Interviewer: Let's begin with the two sequences. The target is ribosome-binding factor A from Bacillota, possibly only one domain of it: MNIERVNSELQKRITDILRNDINDPRMDSLGIITIMEVQASSDLDNCKVYISVYGGEAKGNDAIKILQSMSNYIRKLLFERMKIRKVPFLTFHLDNTLDYVSKISSLIDETNKNKK
The binder is a nanobody, numbered straight along its chain, and this is its starting sequence: DVQLVESGGGLVQPGGSLRLSCAYSGSISGIFAVDWYRQAPGKERELVAGIIYYEGGGADSTNYADSVKGRFTISRDSAKNTVYLQMNSLKPEDTAVYYCNADQFVGPYYSKYWGQGTQVTVSS
Where do they meet?

Designer: Mostly on target helices, at R26, K65, S69, M70, N72, Y73, R75, K76 and F79, and on a neighboring stretch, R85, K86, V87, P88 and F89. The site is rich in positive charge, with greasy and aromatic patches between. In the starting model, the binder's F32 in CDR1 lies against target N72 and K76. From CDR2, I52 meets Y73, Y54 meets S69 and M70, and E55 hydrogen-bonds to N72. From CDR3, D103 forms a salt bridge with K76, while F105, P108, Y109 and Y110 cover the ground from R75 to V87. One caution: the structures are predicted, and the verdicts on binding come from scoring those predictions, not from an experiment.

Interviewer: With respect to the target, is the P108M variant, a CDR3 swap, predicted to improve on the parent?

Designer: Yes, a plain improvement is predicted. P108 touches target K86 and V87 and shares a backbone-to-backbone hydrogen bond with V87. M108 keeps all of that and also reaches D45 and F89. The longer, flexible, greasy side chain probably helps by covering more of the target. M108 joins the parent.

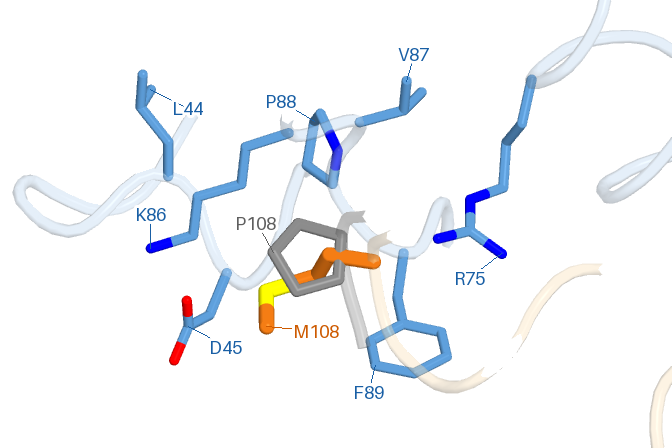
P108M in close-up, old side chain gray, new one orange, and target residues including D45, K86, V87 and F89 blue. Each close-up shows one of several predicted models, with close polar atoms joined by dashes; the text goes by what most predictions agree on, which may be fewer bonds.

Interviewer: F105V, also in CDR3: good idea or bad idea for binding?

Designer: Bad idea; predicted binding drops by a lot. In the parent, F105 lies across target N72, R75, K76 and V87. With V105 the model can't place the binder reliably, so no new contacts can be read. Valine is greasy too, but it is smaller and has no aromatic ring, which is the likely loss. F105 stays.

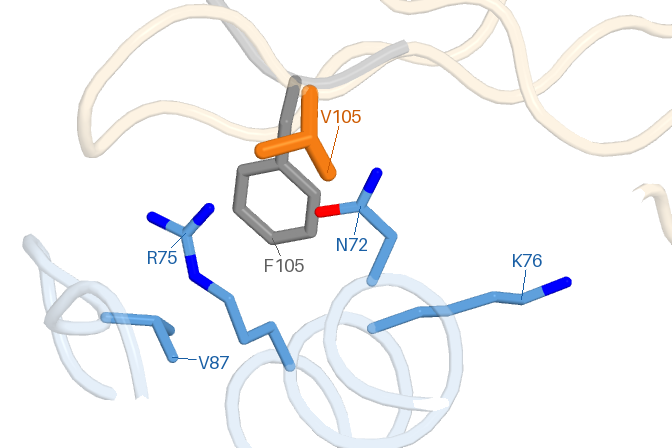
F105V in close-up, with target residues N72, R75, K76 and V87.

Interviewer: Relative to the parent, is the Y110E variant a tighter or a looser binder of the target?

Designer: Looser, by a large predicted margin. Y110 rests on target K76 and F79. Glutamate could in principle attract K76, but the variant has no trustworthy placement. A charge probably can't replace an aromatic ring beside F79. The parent is unchanged.

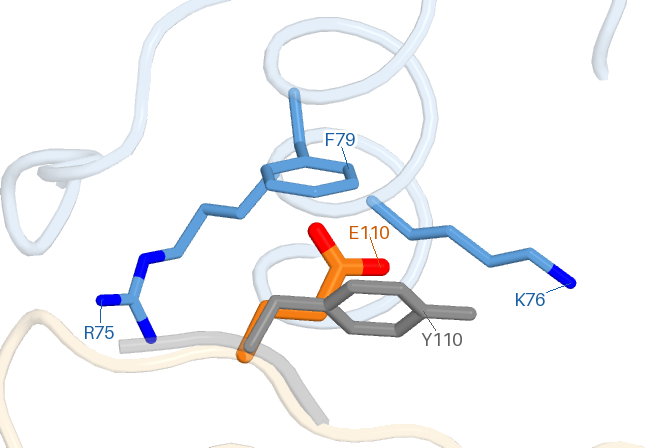
Y110E laid onto the parent's pose, near target residues R75, K76 and F79.

Interviewer: Same position, no charge this time. Good or bad for binding: Y110N?

Designer: Bad, and again the predicted loss is large. The tyrosine's contacts with target K76 and F79 have no dependable replacement, because this placement is uncertain too. Asparagine is small and polar, so the missing ring is the reason that fits both variants here. Y110 stays.

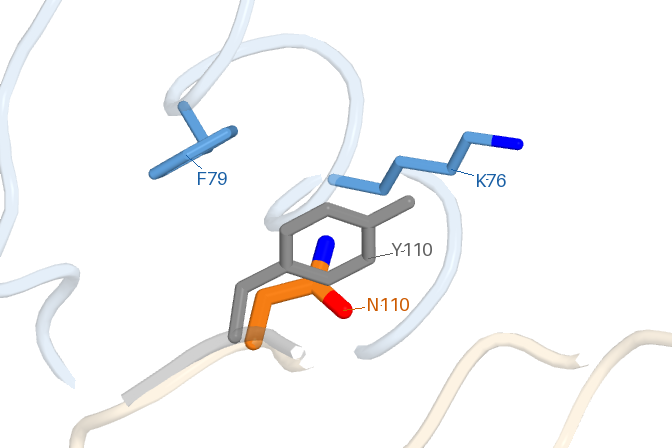
Y110N laid onto the parent's pose, near target residues K76 and F79.

Interviewer: On to CDR2. Is the Y53F variant worse at binding the target than the parent?

Designer: No, it is predicted to be better, by a plain margin. The contacts don't explain why. Y53 has no lasting contact with the target, and F53 only grazes S69. Nearby, the binder's Y54 even loses its hold on target M70. The swap removes a hydroxyl and keeps the ring, but how that helps is unclear. F53 is carried forward.

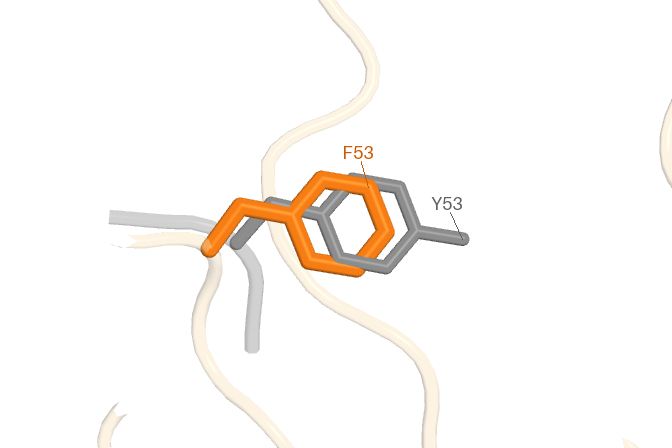
Y53F in close-up, with no target residue near enough to be drawn.

Interviewer: Up, down, or flat: binding after G56T?

Designer: Down, according to the prediction, though not drastically. G56 just brushes target S69, and T56 does the same, so the listed contacts offer no explanation. Threonine is bulkier than glycine and restricts the backbone more, which may matter in this loop, but that is only a guess. G56 stays in the parent.

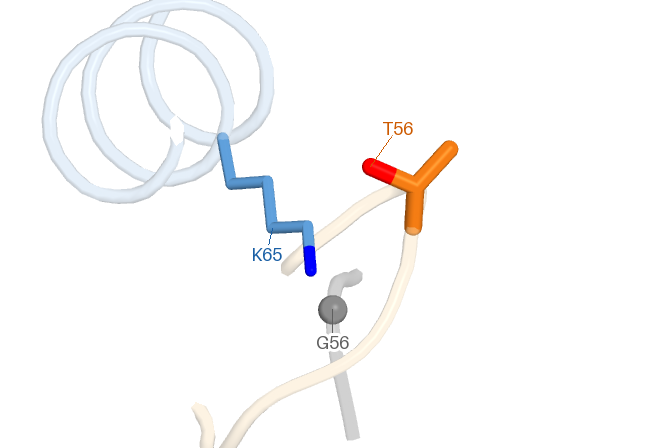
G56T in close-up, with target residue K65.

Interviewer: Now three swaps at once: E55T and A59S in CDR2, with M108L in CDR3. Does this variant improve on the parent?

Designer: Yes, a plain improvement is predicted, though no single swap can claim it. In the parent, E55 hydrogen-bonds to target S69 through its backbone; T55 does so through its side chain, and the backbone of G56 now bonds to S69 as well. Position 59 keeps its backbone hydrogen bond to R26. L108 still covers D45, K86 and F89, trades contact with V87's side chain for P88, and keeps the backbone pairing with V87. All three swaps enter the parent.

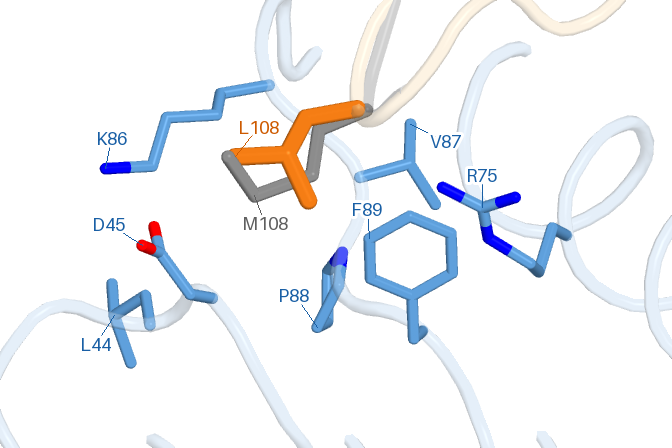
M108L in close-up, with target residues including D45, K86, V87, P88 and F89.

Interviewer: Another triple: T55Y, S59A and L108P. Good idea or bad idea for binding?

Designer: Bad idea; a large drop is predicted. The parent has T55 bonded to target S69, the backbone of S59 bonded to R26, and L108 set among D45, K86, P88 and F89. None of these can be traced in the variant, whose placement is unreliable. With three swaps together, the blame can't be divided. The parent stands.

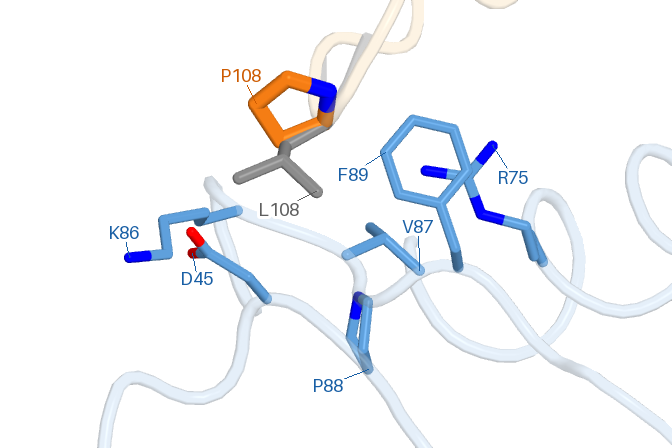
L108P laid onto the parent's pose, near target residues D45, K86, V87, P88 and F89.

Interviewer: Then take one of them alone. Is the L108P variant a tighter or a looser binder than the parent?

Designer: Looser, and the predicted loss is large. P108 keeps the backbone pairing with target V87 and still touches K86, but contact with D45, P88 and F89 goes. Over in CDR2, the hydrogen bonds from T55 and G56 to S69 vanish too. Proline's smaller side chain probably covers too little here. So this swap is harmful by itself, while T55Y and S59A remain unjudged. L108 stays.

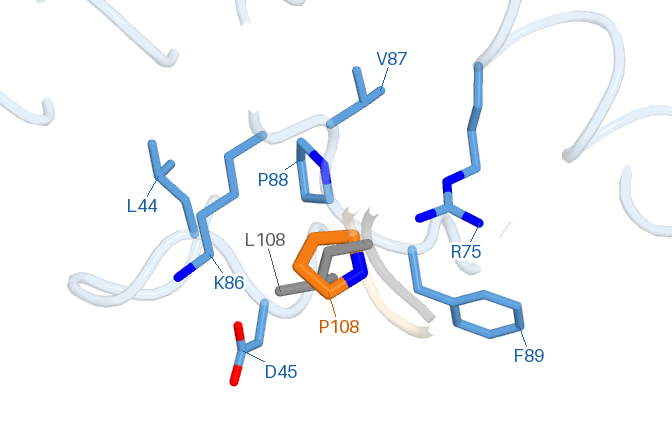
L108P in close-up, with target residues including D45, K86, V87, P88 and F89.

Interviewer: Good or bad for binding: I52R, in CDR2?

Designer: Bad, with a large predicted loss. I52 sits against target M70 and Y73, a greasy and aromatic spot. Arginine brings a long, positively charged side chain, and the model finds no dependable placement for it. Charge is probably a poor substitute for a greasy side chain here, on a surface that already carries many positive charges. I52 is kept.

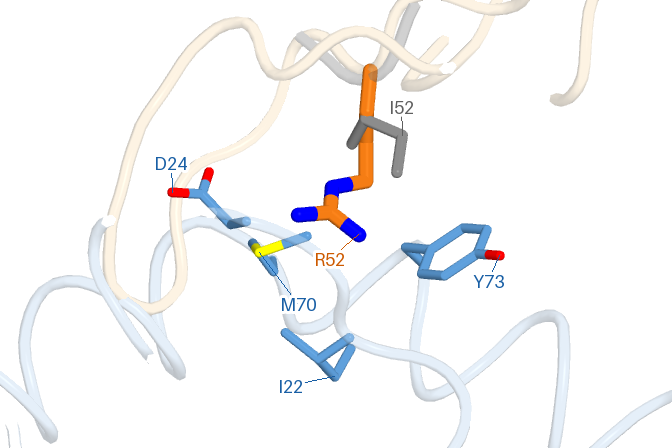
I52R laid onto the parent's pose, near target residues I22, D24, M70 and Y73.

Interviewer: To CDR1. Is the F32S variant worse at binding the target than the parent?

Designer: Yes, much worse by prediction. F32 lies against target N72, Y73 and K76. With S32 the binder's placement becomes uncertain, so nothing can be said to replace those contacts. Serine is small and polar, and the likely cost is the broad aromatic surface. F32 stays.

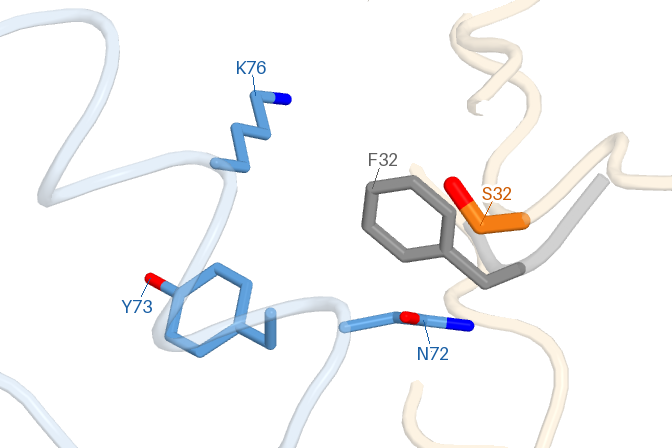
F32S in close-up, with target residues N72, Y73 and K76.

Interviewer: Up, down, or flat: binding after F32I, L108V and Y109V together?

Designer: Down, and steeply, in the prediction. I32 keeps only target K76, losing N72 and Y73. V108 and V109 hold nothing lasting, where L108 had the pocket around F89 and Y109 had R85 and K86. The pose shifts, and the contacts of Y54 with R26 and S69 go, as does T55's bond to S69. All three new side chains are greasy but smaller or without a ring, which may be the common fault. Their separate shares are unknown, and the parent is unchanged.

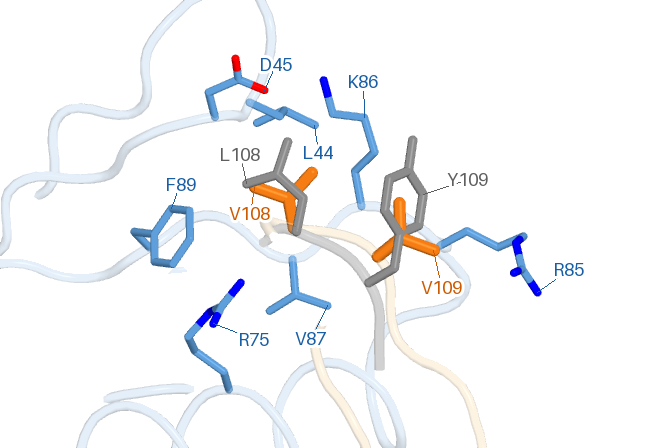
L108V and Y109V in close-up, with target residues including D45, R85, K86, V87 and F89.

Interviewer: Does the T55N variant, a single CDR2 swap, improve on the parent?

Designer: No, a large step backward is predicted. T55 hydrogen-bonds to target S69; N55 makes no lasting contact, and the neighboring backbone bond from G56 to S69 disappears as well. Asparagine is also polar, so polarity alone doesn't seem to be enough at this spot. T55 stays.

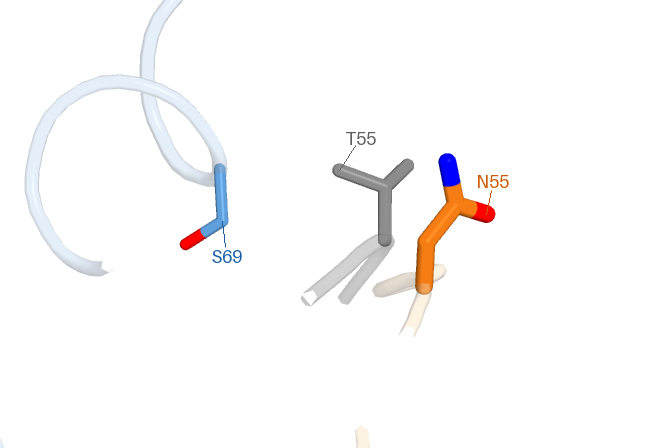
T55N in close-up, with target residue S69.

Interviewer: D35L in CDR1, S59N in CDR2 and F105T in CDR3, all together: good idea or bad idea?

Designer: Bad idea; predicted binding falls sharply. In the parent, D35 makes only slight contact with target K76, the backbone of S59 bonds to R26, and F105 spans N72, R75, K76 and V87. The variant's placement is too uncertain to show what remains. Losing the ring at 105 is a plausible contributor, but the trial doesn't separate it from the other two swaps. The parent stands.

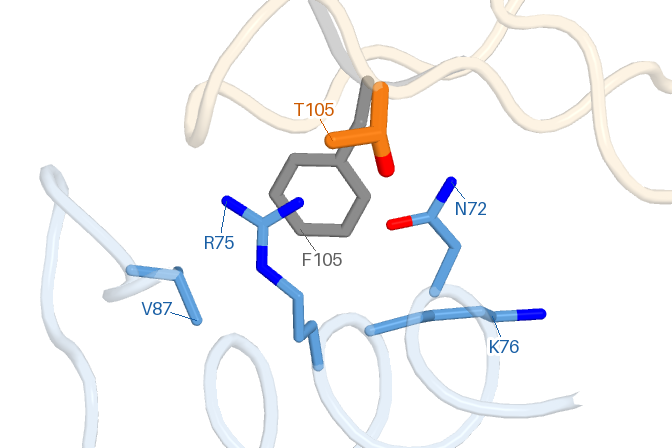
F105T laid onto the parent's pose, near target residues N72, R75, K76 and V87.

Interviewer: Relative to the parent, does D103E make a tighter or a looser binder?

Designer: Neither; predicted affinity roughly matches the parent's. D103 both touches target K76 and forms a salt bridge with it. E103 keeps the salt bridge but loses the closer packing, while the binder's K112 no longer sits near K76 with its matching charge. Keeping the negative charge probably accounts for the even result. With no gain, D103 remains in the parent.

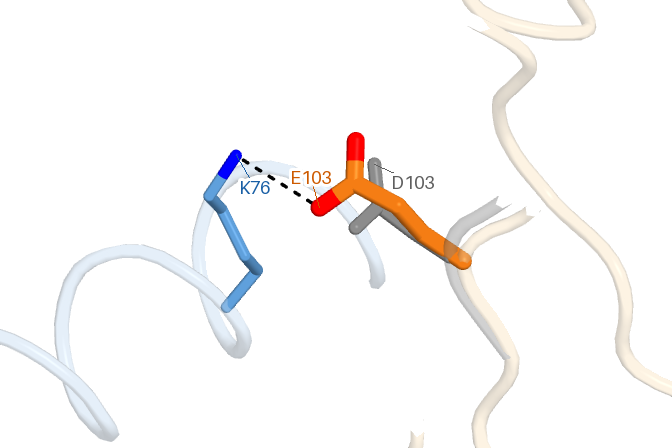
D103E in close-up, with target residue K76.

Interviewer: Good or bad for binding: F105P?

Designer: Bad, and heavily so in the prediction. The binder settles into a different pose, where P105 has no lasting hold on the target. Gone are the phenylalanine's contacts with N72, R75, K76 and V87. Proline has no aromatic ring and is stiffer, and either could contribute. F105 stays.

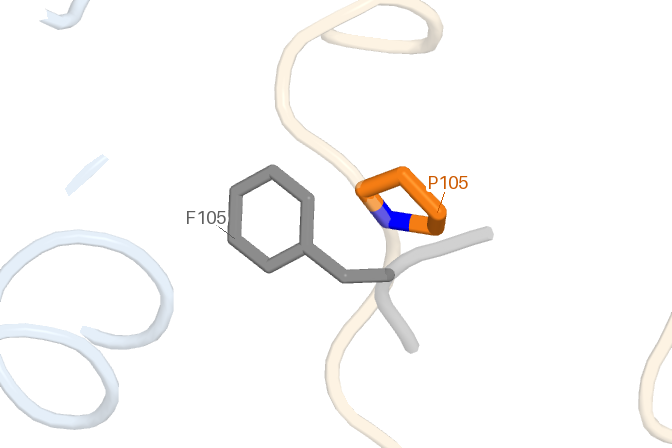
F105P in the new pose with the old binder laid over it, and no target residue near enough to be drawn.

Interviewer: Is the G56S variant worse at binding the target than the parent?

Designer: Yes, far worse by prediction. In this parent, G56 hydrogen-bonds through its backbone to target K65 and S69. S56 keeps no lasting contact, and the whole pose differs. Even a small added side chain may disturb the loop here, though the contacts can't prove that. G56 is kept.

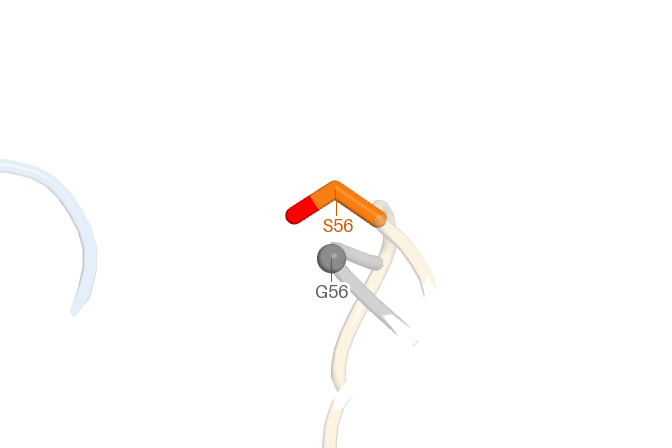
G56S in the new pose with the old binder laid over it, and no target residue near enough to be drawn.

Interviewer: Up, down, or flat: binding after F32W, D103S and G107E together?

Designer: Down, by a large predicted margin. The parent has F32 on target N72, Y73 and K76, D103 in its salt bridge with K76, and the backbone of G107 bonded to R75. The variant has no reliable placement. Losing the negative charge at 103 could hurt, but none of the three swaps can be singled out. The parent is unchanged.

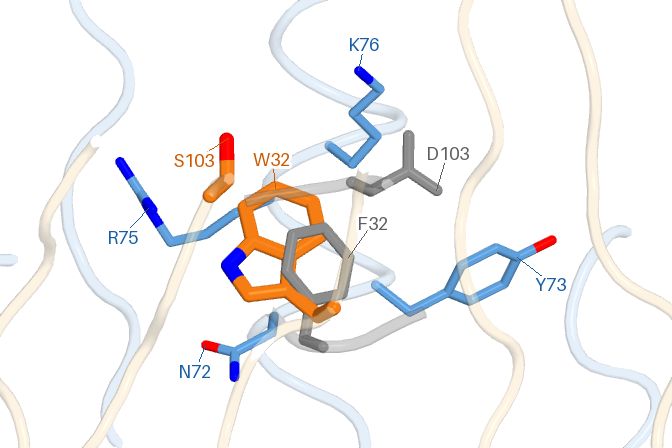
F32W and D103S in close-up, with target residues N72, Y73, R75 and K76.

Interviewer: F105V again, now on a parent that carries F53, T55, S59 and L108. Is it an improvement this time?

Designer: No, a large step backward is predicted here too. F105 makes the same contacts as before, with target N72, R75, K76 and V87, and V105 again leaves the binder without a dependable placement. The inference is also the same: valine lacks the ring and the reach. F105 stays.

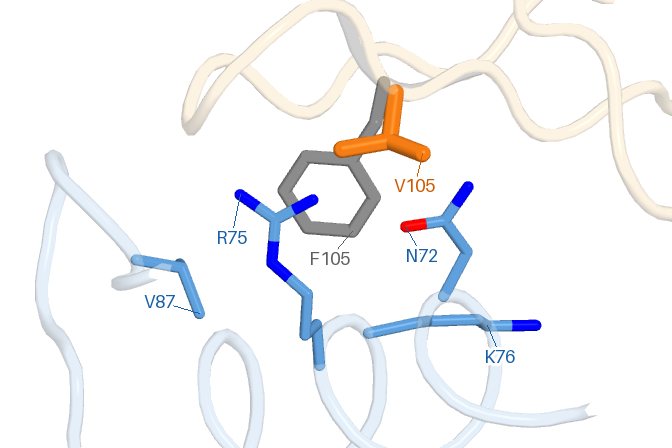
F105V laid onto the later parent's pose, near target residues N72, R75, K76 and V87.

Interviewer: So which design ends up best?

Designer: The parent as it now stands, which differs from the start by Y53F, E55T, A59S and P108L. It is predicted to bind far better than the starting design, with a confidently modeled interface. Its sequence: DVQLVESGGGLVQPGGSLRLSCAYSGSISGIFAVDWYRQAPGKERELVAGIIFYTGGGSDSTNYADSVKGRFTISRDSAKNTVYLQMNSLKPEDTAVYYCNADQFVGLYYSKYWGQGTQVTVSS

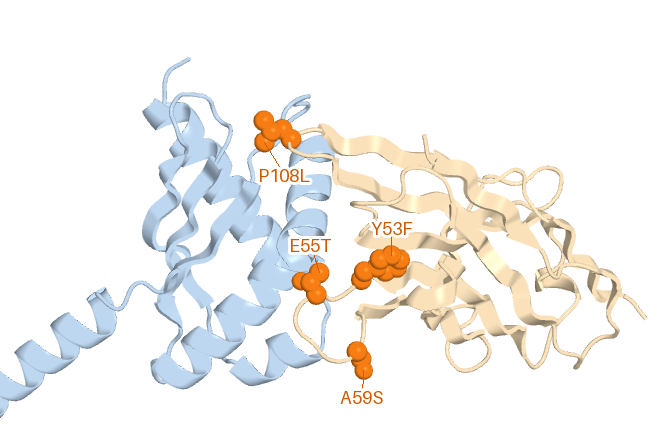
The whole final complex, target pale blue and binder pale orange, with the side chains that differ from the start as orange spheres.

Interviewer: What does this target want from a binder, then?

Designer: Above all, the predictions favor aromatic rings over the helix. F105 belongs across target N72, R75, K76 and V87, since valine and proline each fail there alone. Y110 belongs on K76 and F79, where glutamate and asparagine fail. F32 suits N72, Y73 and K76; serine fails alone, while isoleucine and tryptophan were tried only alongside other swaps. Next to them, I52 offers M70 and Y73 a greasy side chain, and arginine is one to avoid.

At 108, the predictions favor a long, greasy side chain reaching D45, K86 and F89. Methionine beats proline, and leucine serves well, though it arrived with two other swaps. Going back to proline is costly. At 103, a negative charge facing K76 is favored, and aspartate and glutamate do about equally well.

CDR2 calls for a light touch. Threonine at 55 bonds to S69 where asparagine doesn't, and glycine at 56 is best left alone, since both threonine and serine lower the predicted binding. F53 helps for reasons the contacts don't show. The separate effects of S59, Y109, D35 and G107 remain open, because they were changed only in company.